# Nanobody mutations against a Pseudoalteromonas HPt domain

A histidine sits among the helices that form the site examined here, on an HPt domain-containing protein from Pseudoalteromonas. The binder is a 126-residue nanobody.

Target sequence: MIDKKVFAQLSYDVGEELALQLLSVYVTESREQIKELAISDSLDAIQYLAHILKSNSSSFGACLLAQKCELIEMTAKHHDIKLCELTPLIEKATTLAEQAFSDAIKLIVSKQANHS

Starting nanobody: QVQLVESGGGLVQAGDSLRLSCAASGRTSGLKAAGWFRQALGKEREFVAVISLSDGSTYYTDSVKGRFTISRDNAKNTVYLQMNSLKPEDTAVYYCARSGQLLGIVMGNIDLIDYWGQGTQVTVSS

A model of the two together, with the target as the first chain:
């Protein structure tokens, strides 16, 4: 879910039109990053993708996804972690991501309909 | 490695135009976005404009909308910033940037920007 207070602050900071455009870009790029995260067999790649997803998700108010990605990033940094230990975290992140993307799309469509 | 070189800065009067260029050399495959930032004296570096190198979509900060235009020439591996109706408030060092992440440029997230240019000074006198 998108935290509406976080998104409202972004809209105030950069303007609503740009914020909605950026939210659309966030959905597109993060969907590809979640797919890449789910098939990754490299701890370095998982750390990198989780870091990106955490940072961008925080900026757009996808706070549950950001929290899960922070946990994935931190867990993947342990020297003795195995990839299979990350699987349930990545599966949860995928679920949270699709919930956030669905809410983001509804928000974009709602605002575009009000402007036309 | 990618190297970005800005050019086209200078001293102009309010109302004038300038065109900045950012030529990229090296292997730029996978860098989906190119953009411009600026940093005025005593201020933080701020986002100005970005272009998606995959589909040509452009995004601008509000203060330059309608006055600045970002464009690209893929054959020259060069990105431009056309700056019209310049104001003293536009005075800054302008930096070009390339990233594999369009949001990295727009949100000003230094961790997500892969390459920076060295900067070119733009000074607009009243």

All structures and binding outcomes here come from computation, not measurement. Numbering runs sequentially along each chain rather than following an antibody scheme. Each step mutates the working design, the best nanobody so far.

## Step 1: S99A

S99A, placed in the starting design, shifts predicted binding very favorably and is kept. The nanobody previously had no reliable modelled placement. Ala99, in CDR3, makes no consistent target contact, so any explanation is indirect, perhaps a change in loop shape.

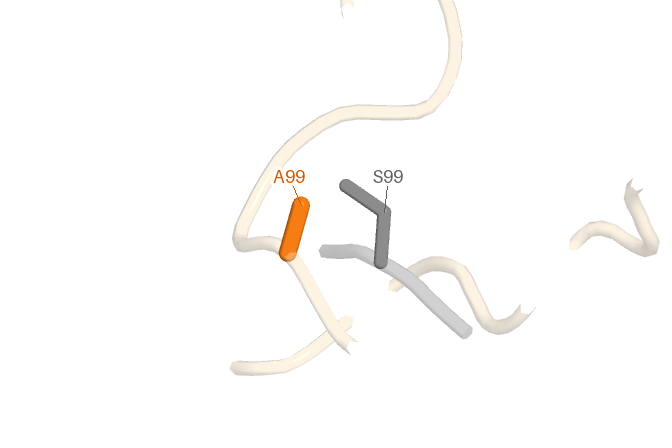
S99A, with the old side chain gray and the new one orange; target residues, blue in close-ups, are too distant to appear here. Only one of the repeated predictions is pictured each time, with dashes for its possible hydrogen bonds; the discussion ignores those that don't recur across predictions.

## Step 2: L102V/D114N

L102V/D114N likely means worse binding, and is dropped. In CDR3, Val102 keeps the backbone hydrogen bond to target Glu29 and rests against target Val25 and Glu29. Asn114 only grazes target Tyr48, losing Asp114's hydrogen bond and packing there, which may contribute to the decline.

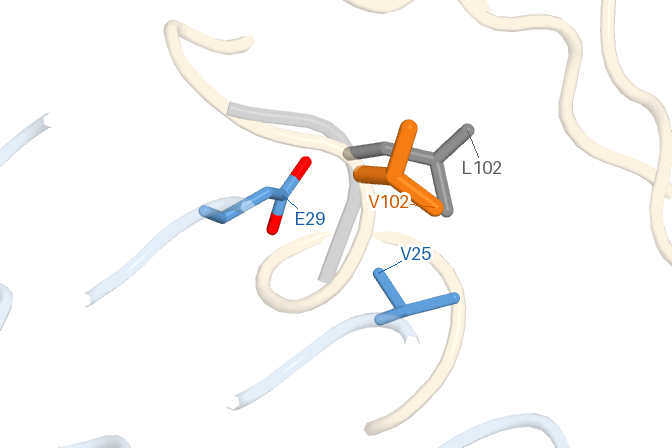
L102V beside target Val25 and Glu29.

## Step 3: N109Y

N109Y, compared with the working design, is predicted to reduce affinity and is not kept. CDR3 Asn109 only brushes target Ser55, whereas Tyr109 hydrogen-bonds to target Ser59, and binder Tyr59 gains contact with target Leu22. These gains do not explain the decline.

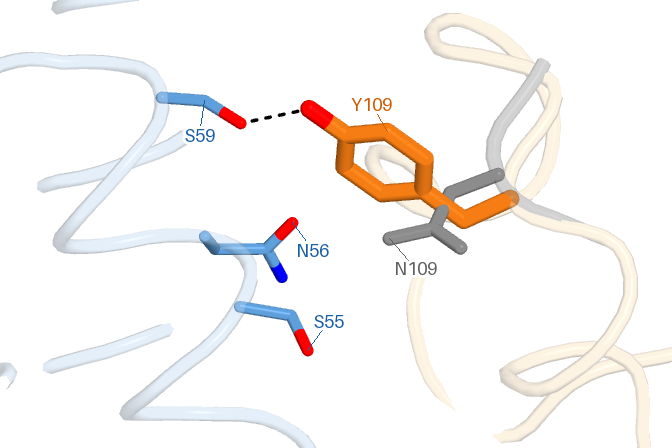
N109Y beside target Ser55, Asn56 and Ser59.

## Step 4: L102V/V106A

The L102V/V106A variant is a stronger predicted binder and becomes the working design. Val102 retains the backbone bond to target Glu29 and adds packing against target Val25, while CDR3 Ala106 still meets target Leu22. Framework Lys65 gains a salt bridge to target Glu17, and binder Met107 reaches target Leu10, although Asp114 loses its hold on target Tyr48. The smaller side chains may together let the loop settle better.

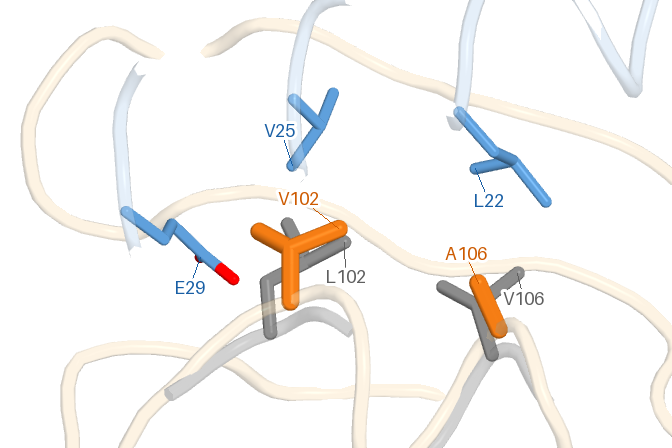
L102V/V106A with target Leu22, Val25 and Glu29.

## Step 5: L103H

What L103H does is sharply reduce predicted binding, so Leu103 stays. This CDR3 leucine nestles among target Leu22, Val25, Tyr26, Asn56 and Phe60, with its backbone bonded to target Glu29. Histidine leaves no reliable placement, probably because a polar ring suits this largely hydrophobic pocket poorly.

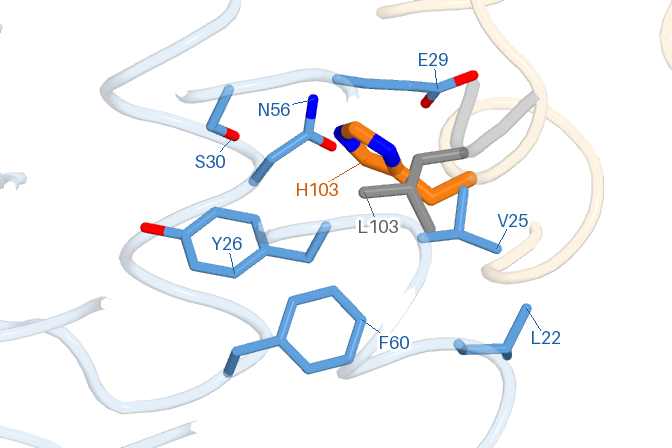
L103H among target Leu22, Val25, Tyr26, Glu29, Asn56 and Phe60.

## Step 6: Y59E/L112I

Y59E/L112I, placed in the working design, shifts modelled binding very unfavorably and is discarded. CDR2 Tyr59 lies against target Gln21 and Val25, whereas Glu59 holds no lasting contact. CDR3 Ile112 meets target Ile52 as leucine did, making the lost ring the likelier cause. Binder Ala106 also leaves target Leu22, and new links from binder Lys32 and Asn109 to target Glu36 and Ser55, respectively, do not compensate.

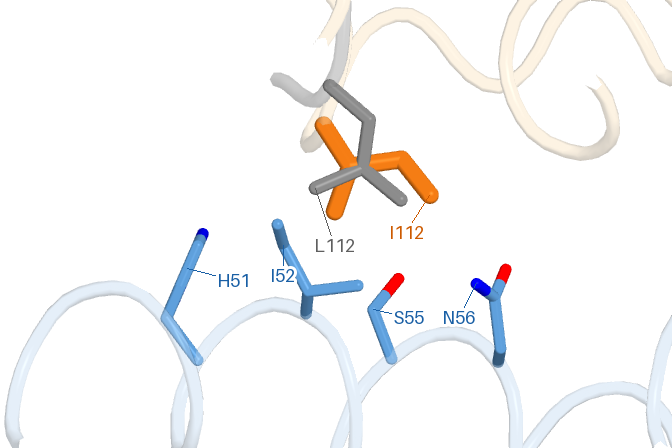
L112I near target His51, Ile52, Ser55 and Asn56.

## Step 7: L103R/L112F

For L103R/L112F, the likely result is far worse binding, and neither is kept. Leu103 had filled its pocket and Leu112 had touched target Ile52, but the variant cannot be placed with confidence. Burying arginine's charge is a plausible cause, though the bulkier Phe112 may contribute.

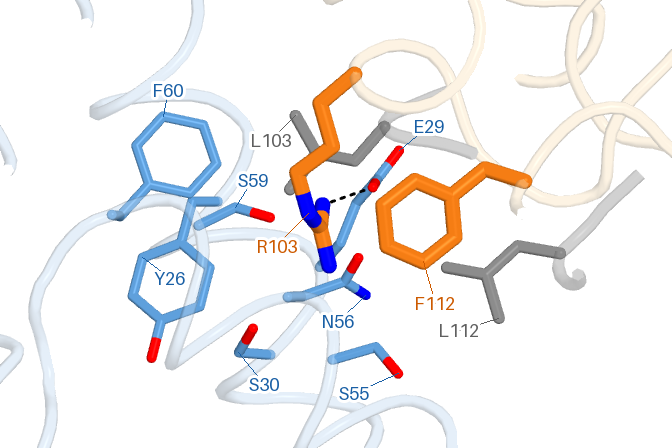
L103R/L112F with target Tyr26, Glu29, Ser55, Asn56 and Phe60.

## Step 8: L103K/N109Q

L103K/N109Q is predicted to lower affinity, so the working design stands. Lys103 hydrogen-bonds to target Ser59 and touches target Phe60 but gives up leucine's other contacts, while Gln109 loses the faint touch on target Ser55. The nanobody shifts: its Gly30, Leu31 and Lys32 gain contacts, while its Tyr59, Lys65 and Ala106 lose target Val25, Glu17 and Leu22, respectively. Charge again appears ill suited to the pocket.

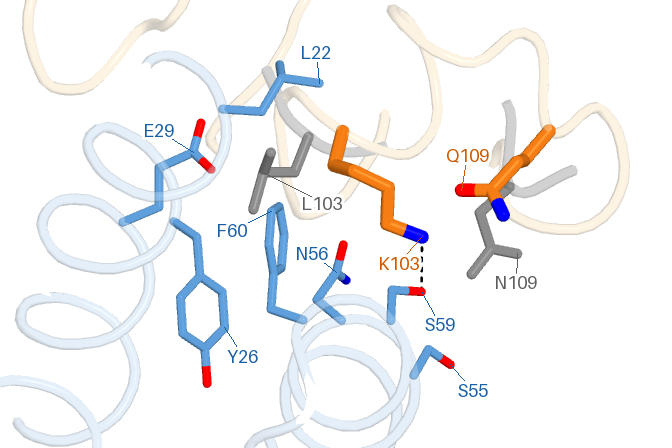
L103K/N109Q with target Leu22, Tyr26, Ser55, Ser59 and Phe60.

## Step 9: N109Y/D114R

The N109Y/D114R variant, set against the working design, is a stronger binder in the model and is carried forward. Where Asn109 only skimmed target Ser55, Tyr109 lies against target Ser55 and Asn56 and hydrogen-bonds to the target's Ser55 backbone, Asn56 and Ser59. Arg114, like aspartate, scarcely reaches target Tyr48. Since N109Y alone fared worse in step 3, its fit presumably depends on Arg114, the intervening L102V/V106A, or both.

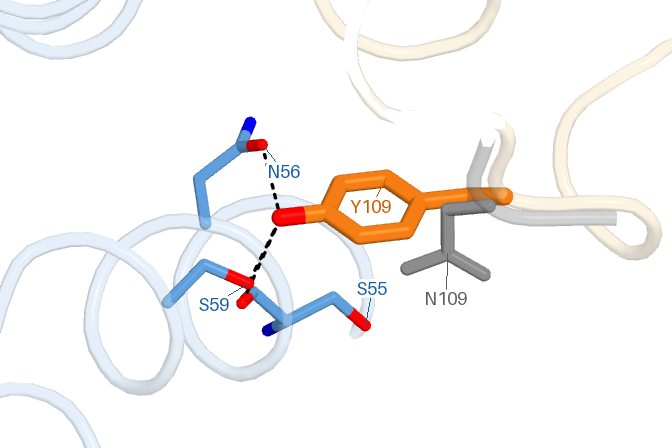
N109Y with target Ser55, Asn56 and Ser59.

## Step 10: A106F/Y109L

The effect of A106F/Y109L is to cut expected binding sharply, and it is rejected. Phe106 adds target Leu18 to the existing Leu22 contact, but Leu109 loses tyrosine's hydrogen bonds and only grazes target Ser55 and Asn56. Lost polar bonding, added bulk at binder position 106, or both could be responsible.

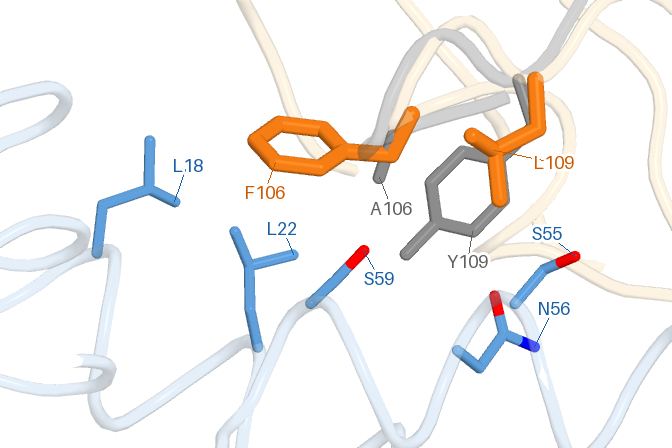
A106F/Y109L with target Leu18, Leu22, Ser55, Asn56 and Ser59.

## Step 11: Y59T/L103W

Introducing Y59T/L103W shifts computed binding very unfavorably, and the pair is dropped. Tyr59 had covered target Gln21, Leu22 and Val25, beside the pocket holding Leu103; now no dependable placement emerges. Tryptophan may overfill that pocket while threonine removes neighboring support.

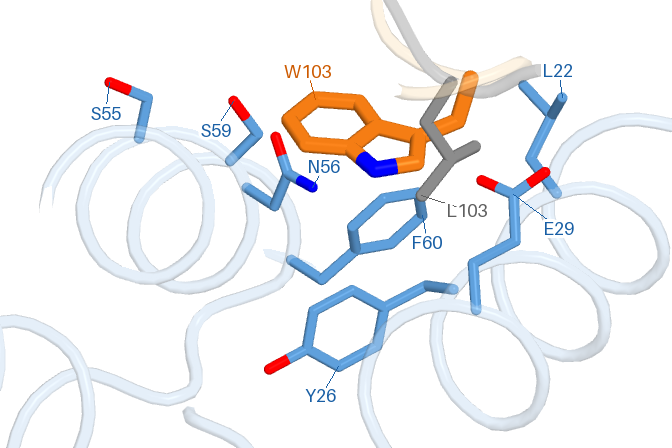
L103W among target Leu22, Tyr26, Glu29, Asn56 and Phe60.

## Step 12: Y59V

In short, Y59V likely worsens binding, so Tyr59 stays. Valine keeps target Gln21 but misses target Leu22 and Val25, and binder Ala106 also loses Leu22. New contacts from binder Thr58 to target Gln21 and binder Val102 to target Glu29 fall short of compensating, suggesting that the ring's reach matters.

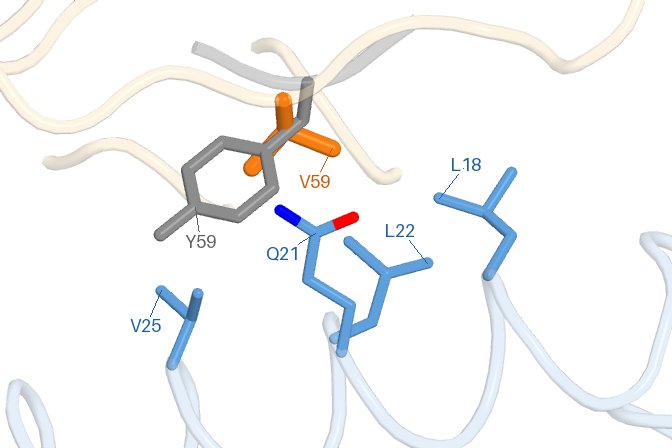
Y59V beside target Leu18, Gln21, Leu22 and Val25.

## Step 13: G100F/Q101F

G100F/Q101F, compared with the working design, is predicted to reduce affinity and is set aside. In CDR3, Phe100 meets target Tyr48 where glycine had no stable contact. Phe101 trades glutamine's hydrogen bond to that tyrosine for packing against target Glu29, Gln33 and Ile52. Losing that bond or glycine's flexibility may outweigh the added contact.

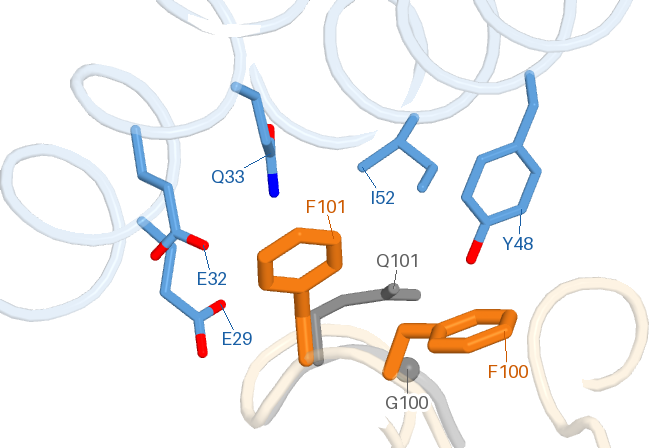
G100F/Q101F with target Glu29, Glu32, Gln33, Tyr48 and Ile52.

## Step 14: Q101F/R114N

The Q101F/R114N variant is a roughly equivalent predicted binder, leaving the working design unchanged. Phe101 exchanges the bond to target Tyr48 for contact with target Glu29 and Ile52, and Asn114 loses arginine's marginal touch on Tyr48. This points to G100F as the liability in step 13, unless R114N masks a cost here.

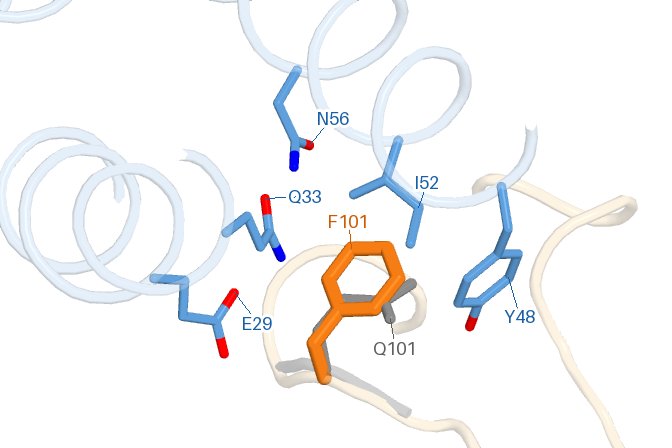
Q101F with target Glu29, Gln33, Tyr48, Ile52 and Asn56.

## Step 15: A106F/R114L

What A106F/R114L does is greatly weaken modelled binding, and it is not adopted. Phe106 again reaches target Leu18 and Leu22, while Leu114, like arginine, hardly meets target Tyr48. Binder Tyr59, Lys65 and Leu103 lose target Gln21, Glu17 and Leu22, respectively, suggesting that the large ring wedges the surfaces apart.

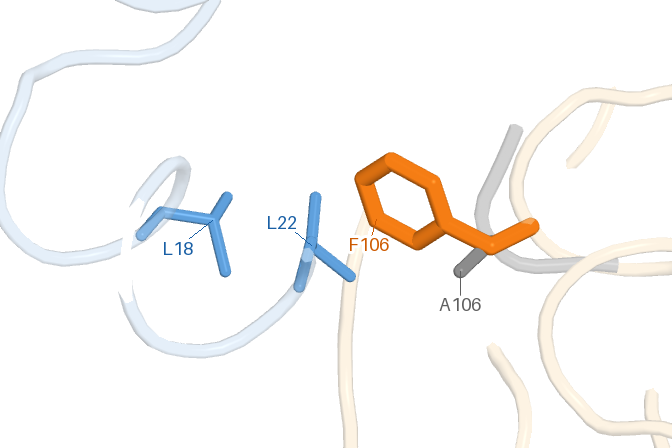
A106F beside target Leu18 and Leu22.

## Step 16: V102S/Y109F

V102S/Y109F, placed in the working design, moves predicted binding far in the unfavorable direction and is discarded. No trustworthy placement remains. Serine removes the hydrophobic group that met target Val25, and phenylalanine lacks the hydroxyl for bonding around target Ser55, Asn56 and Ser59. Either loss could be decisive.

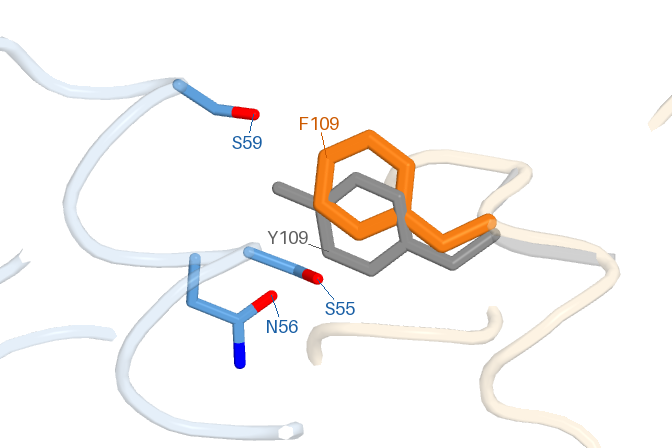
Y109F beside target Ser55, Asn56 and Ser59.

## Step 17: Y109Q/D111Q

For Y109Q/D111Q, the likely outcome is worse binding, and neither is kept. Gln109 hydrogen-bonds to target Ser55 and Asn56 but lacks tyrosine's packing and its bond to target Ser59. In CDR3, Gln111 loses aspartate's hydrogen bond to target His51. Both losses may contribute.

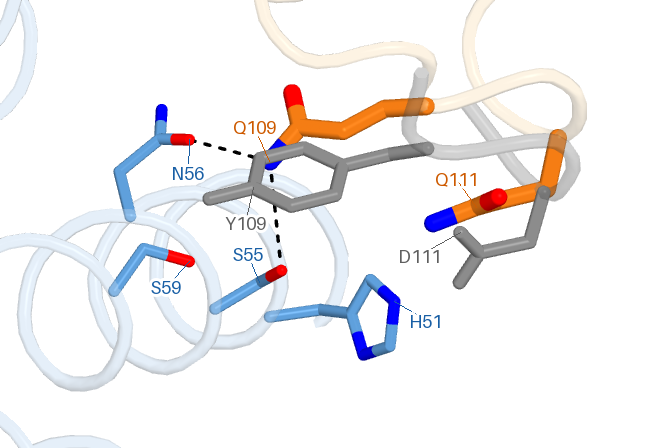
Y109Q/D111Q with target His51, Ser55, Asn56 and Ser59.

## The resulting design: S99A/L102V/V106A/N109Y/D114R

The best design overall comes from step 9. It has a confidently modelled interface and is predicted to bind far better than the starting nanobody.

Final sequence: QVQLVESGGGLVQAGDSLRLSCAASGRTSGLKAAGWFRQALGKEREFVAVISLSDGSTYYTDSVKGRFTISRDNAKNTVYLQMNSLKPEDTAVYYCARAGQVLGIAMGYIDLIRYWGQGTQVTVSS

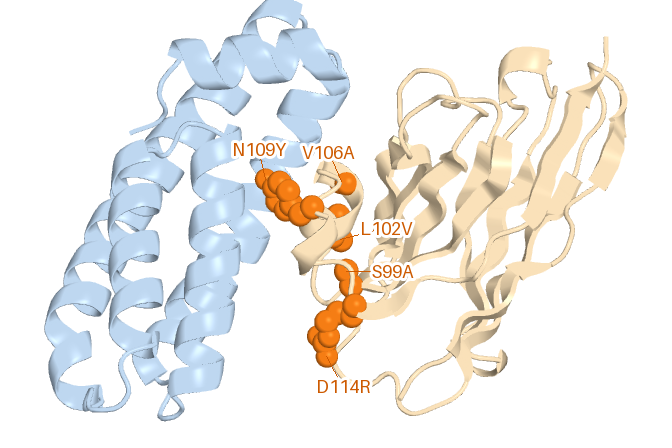
The final complex, with the target pale blue, the binder pale orange and side chains differing from the start as orange spheres.

## What the target wants from a binder

The predictions favor an interface led by CDR3, with Leu103 in the pocket formed by target Leu22, Val25, Tyr26, Asn56 and Phe60, and the backbones of binder residues 102 and 103 bonded to target Glu29. Compact Val102 and Ala106 are favored as a pair, and Ala99 helps greatly without steady contact. Binder Tyr59 offers a broad ring to target Gln21, Leu22 and Val25. Binder Tyr109 supplies a ring and hydroxyl to target Ser55, Asn56 and Ser59, though it is favored only alongside the other retained mutations.

Around this core, binder Lys32 and Lys65 form salt bridges with target Glu32 and Glu17, binder Gln101 and Asp111 hydrogen-bond to target Tyr48 and His51, and binder Met107 and Leu112 add hydrophobic contact. Binder positions 101 and 114 appear more tolerant.

The predictions disfavor histidine at binder position 103 and valine at 59. Paired mutations also argue, less directly, against charge or bulk at 103, other ringless residues at 59, phenylalanine at 100 or 106, serine at 102, and replacing Tyr109 once it is seated.